Engineer: The target is a bacterial SRPBCC domain-containing protein.

Target sequence: MDKIIHLTVHLQCSPHRAYEMFSVNKLLESWLVPVAEVEPTPGGRYELFWEPHDRENNSTIGCRVTAAAPDQLLAFEWRSPKQYKHFANQADPLTHVAVCFIPDQGGTDVHLIHSGWRSSAEWEQARQWQEQAWSGALEELVKRINSG

Starting minibinder sequence: KKITLEDIKEAVEKIVKSDDLEKGVEKAVKELEKKGYSKKRINFFLPPPMLNELRELKEEGYSDKEVVEKYLKSNSGMIEFFLKFLR

Folding the sequences together gives this model.
Amino acid sequence: MDKIIHLTVHLQCSPHRAYEMFSVNKLLESWLVPVAEVEPTPGGRYELFWEPHDRENNSTIGCRVTAAAPDQLLAFEWRSPKQYKHFANQADPLTHVAVCFIPDQGGTDVHLIHSGWRSSAEWEQARQWQEQAWSGALEELVKRINSG
Amino acid sequence: KKITLEDIKEAVEKIVKSDDLEKGVEKAVKELEKKGYSKKRINFFLPPPMLNELRELKEEGYSDKEVVEKYLKSNSGMIEFFLKFLR
């Protein structure tokens, strides 16, 4: 059975603001990535660049938004870092991220689900690395929003 | 304690100088653990597949110093970004 990444955080903000943190380029650049080029509509770009001078590596270049329901759901394709690209970024379909925004007690429960991981040892290494990256990034998002 | 770019550079240097890259990684991980860094955090910044890139660079004939410099340059954006907030 293929494993998934499922991470949940609670943000002390509206679902709209939480949605913007995943869909507005300047907001993404505050917590997730140095450069974001996102068009948050189905078929739009979901391209994030950790190496601004080498856009083909450590990036989600070529990734597309697969679903967008403002304030409720944003889903997009994903590409893995350079060290995993020879299998993860050649897979069809690519791994996939769905982010759900659920109102809760004046804030928002954010569920991040990253699926499509295959079962080989090298795929499991990529999944574990990505889970740590998401966990760290989401902790930064919580600090940014909730420190208030 | 927060892992630093210098910690990562020193670890990569020691790995590249090793006759056996896999044993070099094991030694570098133990040295970083002695500095108080968690194995989980160490593996994030020194992931096992880095050995593939290091081997390829050495097979291309680059010196140990050149291998270190090329590896770090090609991954510096991601490393430096995550160093800002991962502990």
């Amino acid at each position: 059975m293929d494993k998934i990444i499922h991470l949940t955080v609670h943000l002390q903000c509206s679902p709209h603001r939480a949605y913007e943190m995943f869909s507005v380029n300047k907001l993404l650049e505050s917590w997730l990535v140095p450069v974001a080029e996102v068009e948050p509509t189905p078929g739009g770009r979901y391209e994030l660049f950790w190496e601004p001078h080498d856009r083909e590596n450590n990036s989600t270049i070529g990734c597309r938004v697969t679903a967008a329901a403002p304030d409720q759901l944003l889903a997009f394709e994903w590409r893995s870092p350079k060290q995993y690209k020879h299998f993860a970024n050649q897979a069809d379909p690519l791994t996939h991220v769905a982010v759900c925004f659920i109102p809760d007690q004046g804030g928002t429960d954010v569920h991040l689900i990253h699926s499509g991981w295959r079962s080989s040892a090298e795929w499991e290494q990529a999944r574990q690395w990505q889970e740590q990256a998401w966990s760290g990034a989401l902790e930064e998002l919580v600090k940014r929003i909730n420190s208030g | 304690k927060k892992i630093t770019l210098e910690d990562i550079k020193e670890a990569v240097e020691k790995i590249v100088k090793s006759d056996d890259l896999e044993k070099g990684v094991e030694k570098a991980v133990k040295e970083l653990e002695k500095k108080g860094y968690s194995k989980k955090r160490i593996n994030f910044f020194l992931p096992p597949p880095m050995l593939n890139e290091l081997r390829e660079l050495k097979e291309e004939g680059y010196s140990d110093k050149e291998v270190v410099e090329k590896y770090l340059k090609s991954n510096s954006g991601m490393i430096e970004f995550f160093l800002k907030f991962l502990r």

Analyst: All structures and changes in binding here are computed predictions, not measurements.

Engineer: What happens when the binder's serine 74, in helix 5, changes to tyrosine?

Analyst: Predicted affinity is lower, so serine stays. Ser74 makes a hydrogen bond to the target's Lys82, whereas tyrosine only grazes that lysine and the target's Glu51 and Asn58. Both side chains carry a hydroxyl, but the long ring probably holds it in an unsuitable place.

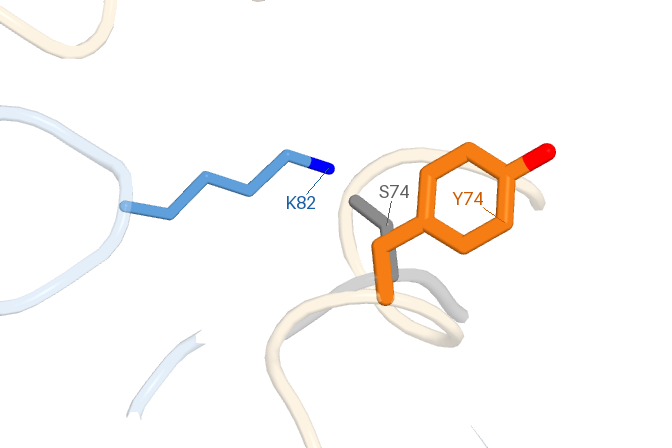
Serine 74 to tyrosine beside the target's Lys82, with the old side chain in gray, the new one in orange and the target in blue. Each close-up shows one of several predicted models, with close polar atoms joined by dashes; the text counts only contacts that most of the models share.

Engineer: And glycine 77 to serine, in the same helix?

Analyst: That mutant has far lower predicted affinity and is dropped. The backbone of Gly77 hydrogen-bonds to the target's Glu51, and with serine there is no reliable bound structure. Glycine lets a helix approach a surface very closely, so even a small side chain may crowd this spot.

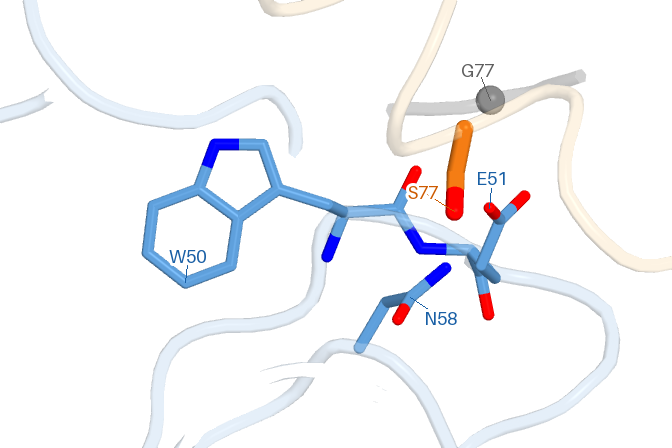
Glycine 77 to serine, overlaid on the earlier pose, with the target's Trp50, Glu51 and Asn58.

Engineer: What about phenylalanine 81 to leucine, a turn further along?

Analyst: Predicted affinity is much lower than for the starting design, so phenylalanine remains. Its ring rests on a hydrophobic patch formed by the target's Leu32, Val33, Pro34 and Trp50. Leucine is hydrophobic too, yet this mutant cannot be placed with confidence, leaving no new contacts to explain the loss.

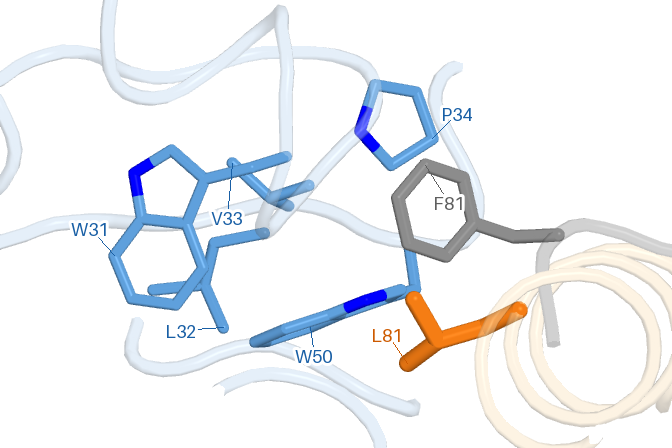
Phenylalanine 81 to leucine, overlaid on the earlier pose, with the target's Trp31, Leu32, Val33, Pro34 and Trp50.

Engineer: How does methionine 78 to glycine fare, also in helix 5?

Analyst: It gives far lower predicted affinity and is set aside. Met78 lies against the target's Asn58, Pro81 and Trp129, while its backbone hydrogen-bonds to the target's Glu51. The mutant has no dependable pose. Removing the side chain presumably leaves that space empty, and glycine may also loosen the helix.

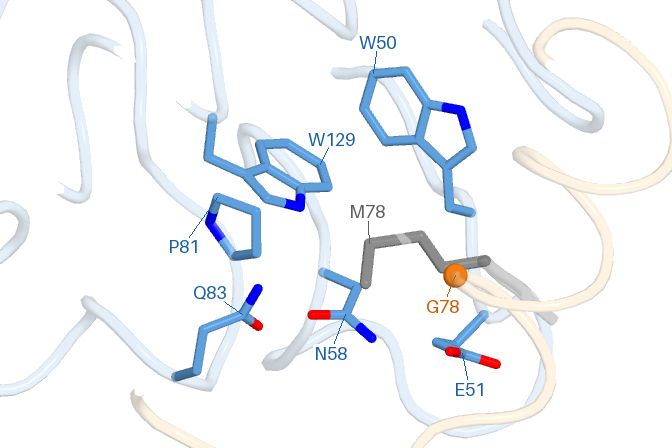
Methionine 78 to glycine, overlaid on the earlier pose, among target residues including Glu51, Asn58, Pro81 and Trp129.

Engineer: Suppose phenylalanine 44 to methionine, in helix 3, comes with methionine 78 to tyrosine?

Analyst: Predicted affinity is far lower, and neither substitution is kept. Phe44 sits against the target's Trp129, Gln132 and Ala133, with a backbone hydrogen bond to Trp129, which the binder's Met78 also touches. The mutant's placement is uncertain. Losing a flat ring at 44 or forcing a rigid one in at 78 could each be responsible.

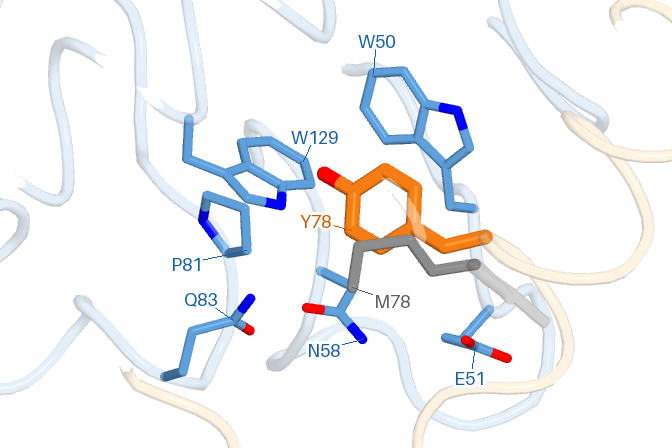
Methionine 78 to tyrosine among target residues including Trp50, Asn58, Pro81 and Trp129.

Engineer: What does phenylalanine 44 to leucine do alone?

Analyst: By itself it makes predicted affinity much lower, so Phe44 stays. No trustworthy complex emerges to compare with the original contacts. A plausible reading is that a broad aromatic face suits the target helix around Trp129 better than a branched aliphatic group does.

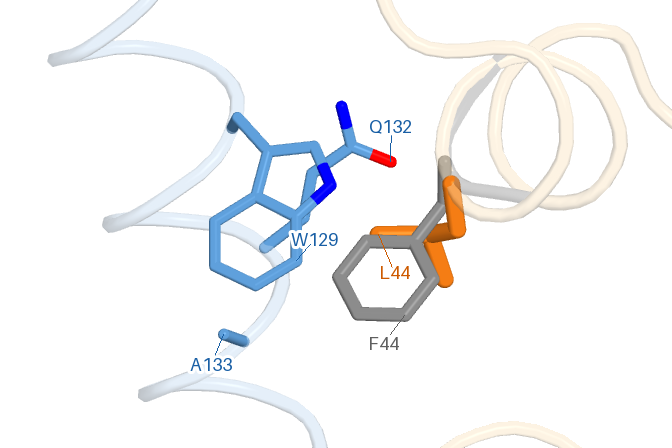
Phenylalanine 44 to leucine, overlaid on the earlier pose, with the target's Trp129, Gln132 and Ala133.

Engineer: And proline 47 to tyrosine, in a loop, with proline 49 to leucine, in helix 4?

Analyst: The pair has lower predicted affinity, and the prolines remain. Both touch the target's Gln83, and Pro49 also meets its Tyr84. In the mutant, Tyr47 finds no lasting partner and Leu49 only brushes Gln83. The rigid prolines may shape this stretch to fit the target loop, though their effects cannot be separated.

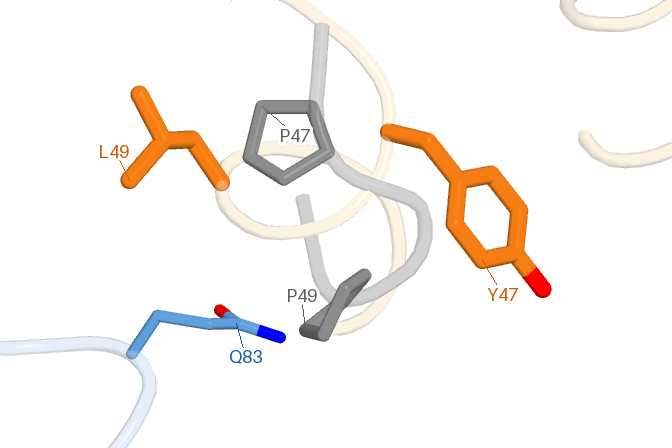
Proline 47 to tyrosine and proline 49 to leucine near the target's Gln83, with the old binder overlaid on the new pose.

Engineer: What comes of isoleucine 3 to methionine, in the binder's opening loop?

Analyst: Predicted affinity is higher, making this the best design so far, and Met3 is carried forward. Neither residue keeps steady contact with the target, so the contacts do not explain the gain.

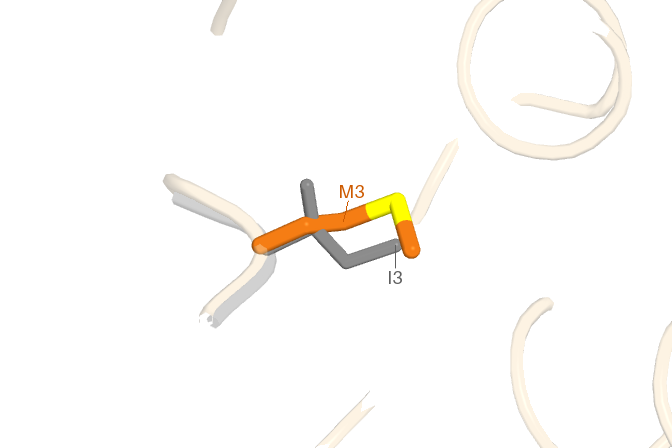
Isoleucine 3 to methionine, with no target residue close enough to draw.

Engineer: On that design, what about glutamate 53 to glutamine, in helix 4?

Analyst: The result is far lower predicted affinity, so glutamate stays. Glu53 forms a salt bridge with the target's Lys82, while glutamine merely skims the target's Lys82 and Gln83. A hydrogen bond from the binder's Asn75 to the target's Asn58 also disappears. Since glutamine is similar in size but neutral, the negative charge appears to be what matters.

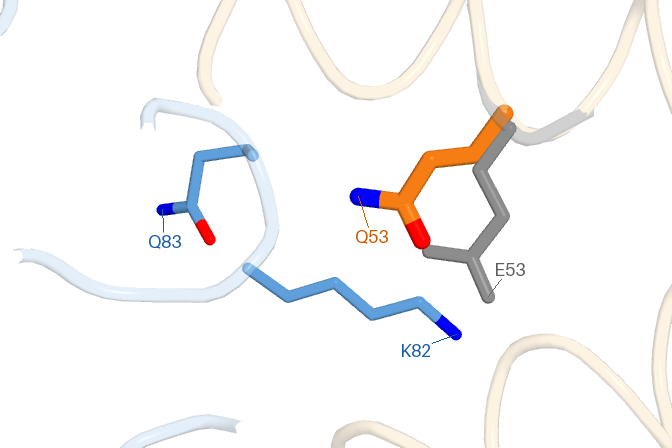
Glutamate 53 to glutamine beside the target's Lys82 and Gln83.

Engineer: How about lysine 40 to tyrosine, in helix 3?

Analyst: Predicted affinity is much lower than for the best design so far, which keeps lysine. Lys40 lies along the target's Gln132, and the mutant has no convincing bound arrangement. A slender, flexible chain may fit beside that target helix where a stiff ring cannot.

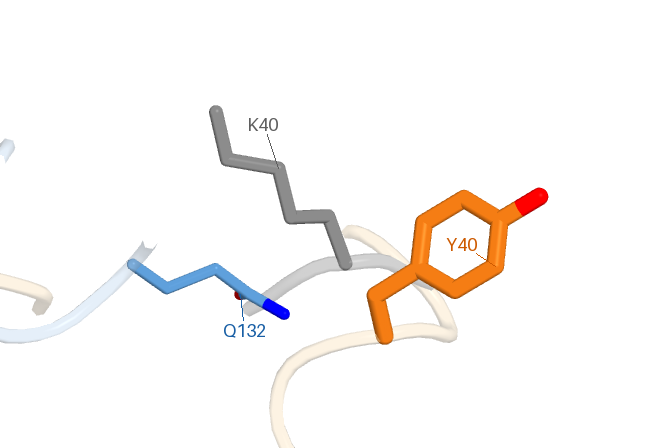
Lysine 40 to tyrosine, overlaid on the earlier pose, beside the target's Gln132.

Engineer: What if leucine 5 to phenylalanine, in helix 1, accompanies asparagine 43 to glutamate, in helix 3?

Analyst: Together they give higher predicted affinity, and both join Met3 in the best design so far. Position 5 has no steady target contact before or after. Asn43 grazes the target's Trp129, and Glu43 makes no lasting contact at all. The interface offers no clear reason, and neither substitution can take the credit alone.

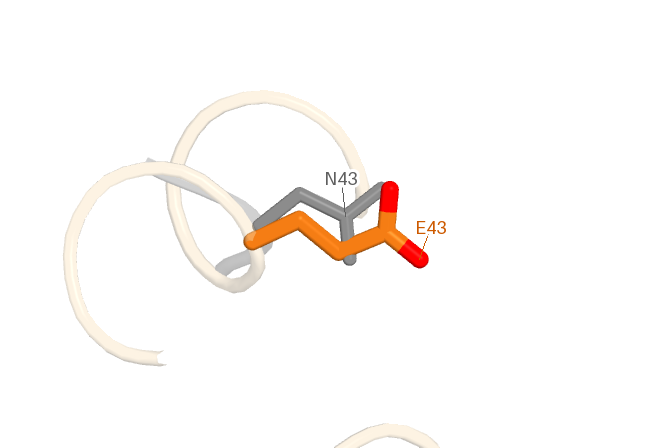
Asparagine 43 to glutamate, with no target residue near enough to show.

Engineer: And phenylalanine 44 to leucine with phenylalanine 85 to tyrosine, in the loop after helix 5?

Analyst: This mutant's predicted affinity is far lower, so both are discarded. Beforehand, Phe44 holds its place by the target's Trp129 and Phe85 leans on the target's Glu140. Afterwards, the binder cannot be reliably positioned. Leu44 is already costly alone, so this says little about Tyr85.

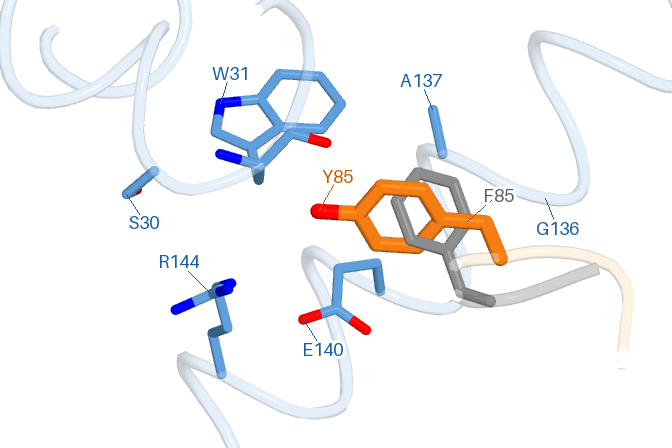
Phenylalanine 85 to tyrosine, overlaid on the earlier pose, with target residues including Trp31, Gly136, Ala137 and Glu140.

Engineer: What does valine 25 to tyrosine do, in helix 2?

Analyst: It brings higher predicted affinity, and the best design so far now includes Tyr25. Neither valine nor tyrosine engages the target steadily. An effect on the binder's own fold is possible, but the contacts leave the cause open.

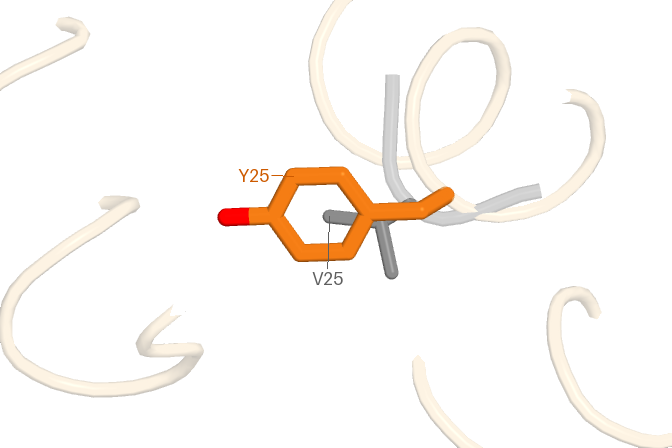
Valine 25 to tyrosine, with no target residue within drawing range.

Engineer: What about glutamate 53 to aspartate together with serine 76 to proline, in helix 5?

Analyst: Predicted affinity is far lower, and neither is retained. Asp53 loses both the salt bridge and the packing against the target's Lys82. Pro76, like serine, only brushes the target's Glu51, and the binder's Phe85 loses touch with the target's Ala137. Aspartate may be too short despite its charge, but proline could also distort the helix.

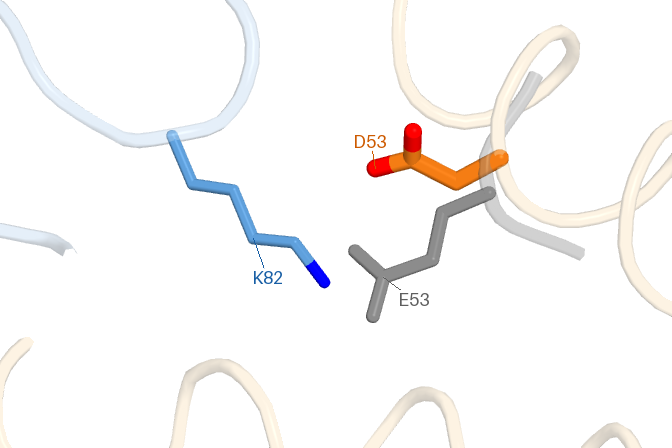
Glutamate 53 to aspartate beside the target's Lys82.

Engineer: How does phenylalanine 85 to methionine compare?

Analyst: Predicted affinity is about the same, so Phe85 stays. In the best design so far, its ring covers the target's Gly136, Ala137 and Glu140. Methionine still reaches Gly136 and Ala137, suggesting that another sizeable nonpolar group can cover these small residues adequately.

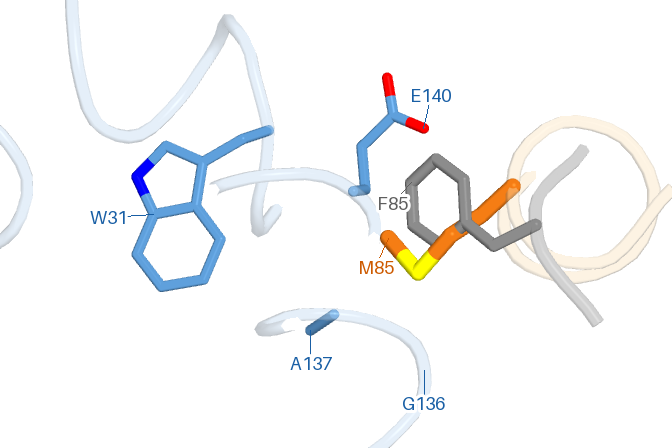
Phenylalanine 85 to methionine with the target's Trp31, Gly136, Ala137 and Glu140.

Engineer: And serine 76 to threonine with phenylalanine 81 to serine?

Analyst: There is little change in predicted affinity, and the pair is not adopted. Position 76 grazes the target's Glu51 either way. Phe81 spans the target's Trp31, Leu32, Val33, Pro34 and Trp50, whereas Ser81 scarcely reaches Pro34 and Trp50. New contacts may compensate: the binder's Phe82 meets the target's Trp129, and the binder's Phe85 settles against the target's Trp31 and Leu32.

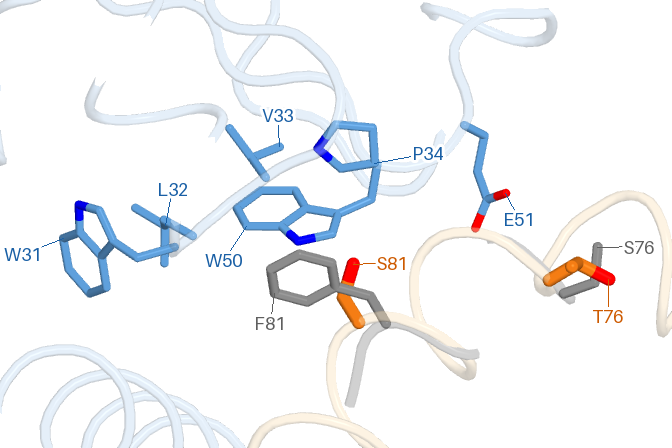
Serine 76 to threonine and phenylalanine 81 to serine, with target residues including Trp31, Pro34, Trp50 and Glu51.

Engineer: What happens with phenylalanine 44 to leucine plus serine 76 to aspartate?

Analyst: Predicted affinity comes out much lower, so neither is kept. Leu44 preserves the contacts of phenylalanine, but Asp76 puts a negative charge near the target's Glu51. The binder's Phe81 loses the target's Val33 and Pro34, and its Phe85 loses the target's Ala137. The binder does gain a backbone hydrogen bond from Ser74 to the target's Lys82, and packing from Phe82 to the target's Trp129. Charge repulsion may contribute to the loss, although leucine is damaging alone and may fit the same partners less well.

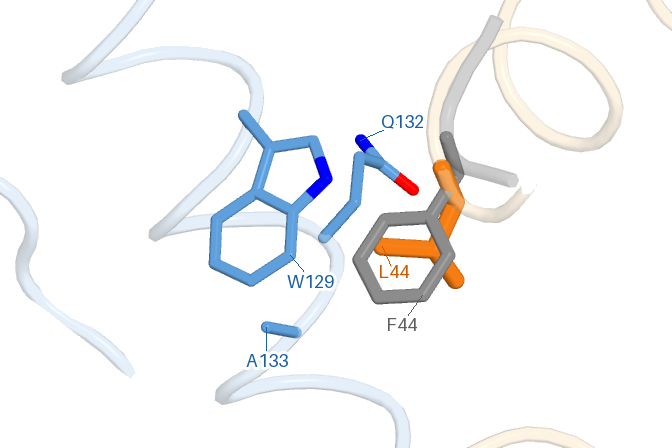
Phenylalanine 44 to leucine against the target's Trp129, Gln132 and Ala133.

Engineer: And phenylalanine 81 to valine?

Analyst: Predicted affinity is essentially unchanged, and Phe81 remains. Valine keeps the target's Pro34 and Trp50 while giving up its Trp31, Leu32 and Val33. The full ring therefore seems dispensable in this design, and smaller size cannot by itself explain the earlier loss with leucine. That mutant lacks the substitutions adopted since, which may matter.

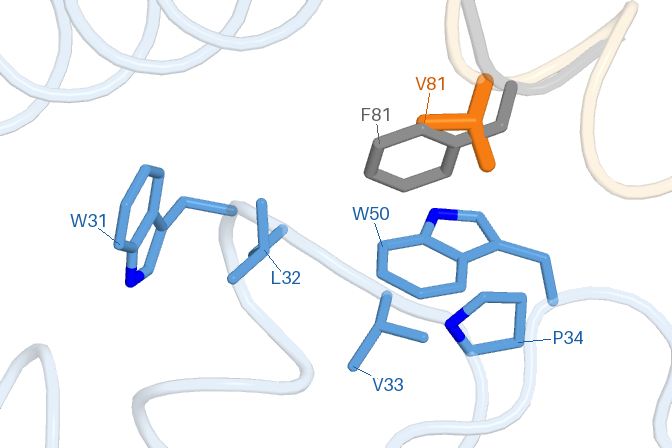
Phenylalanine 81 to valine with the target's Trp31, Leu32, Val33, Pro34 and Trp50.

Engineer: Which design is best overall?

Analyst: The one combining isoleucine 3 to methionine, leucine 5 to phenylalanine, valine 25 to tyrosine and asparagine 43 to glutamate. Its predicted affinity is far higher than the starting design's, and its interface is modelled with confidence.

Final sequence: KKMTFEDIKEAVEKIVKSDDLEKGYEKAVKELEKKGYSKKRIEFFLPPPMLNELRELKEEGYSDKEVVEKYLKSNSGMIEFFLKFLR

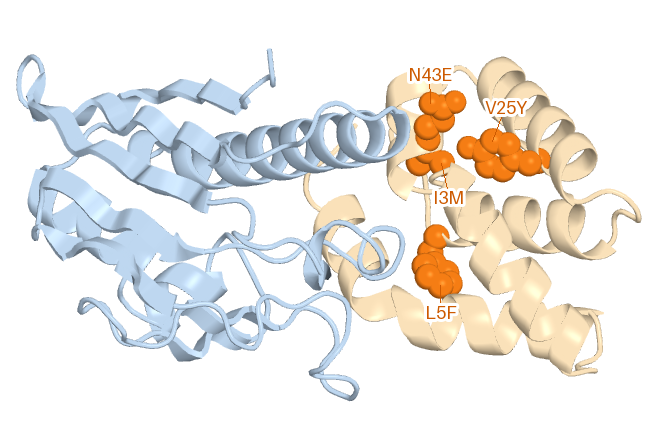
The whole final complex, with the target in pale blue, the binder in pale orange and the side chains that differ from the start as orange spheres.

Engineer: So what does this target want from a binder?

Analyst: Along the target helix bearing Trp129 and Gln132, the predictions favor an aromatic Phe44 and a flexible Lys40 on the binder. Against the target loops around Glu51 and Pro81, they favor a tiny Gly77 and a long, pliable Met78. The target's Lys82 is best served by the binder's negatively charged Glu53 and small, polar Ser74, and its Gln83 by the binder's Pro47 and Pro49.

The binder's Phe81, Phe82, Phe85 and Leu86 add nonpolar coverage, with some latitude: the improved design tolerates valine at 81 or methionine at 85. The predictions argue against leucine at 44, tyrosine at 40 or 74, serine at 77, glycine at 78 and neutralizing 53. They also suggest caution with leucine at 81, and with proline or aspartate at 76, though those two appear only in paired substitutions. All the gains come from positions without steady target contact, so the predictions favor preserving the central interface while varying the scaffold around it.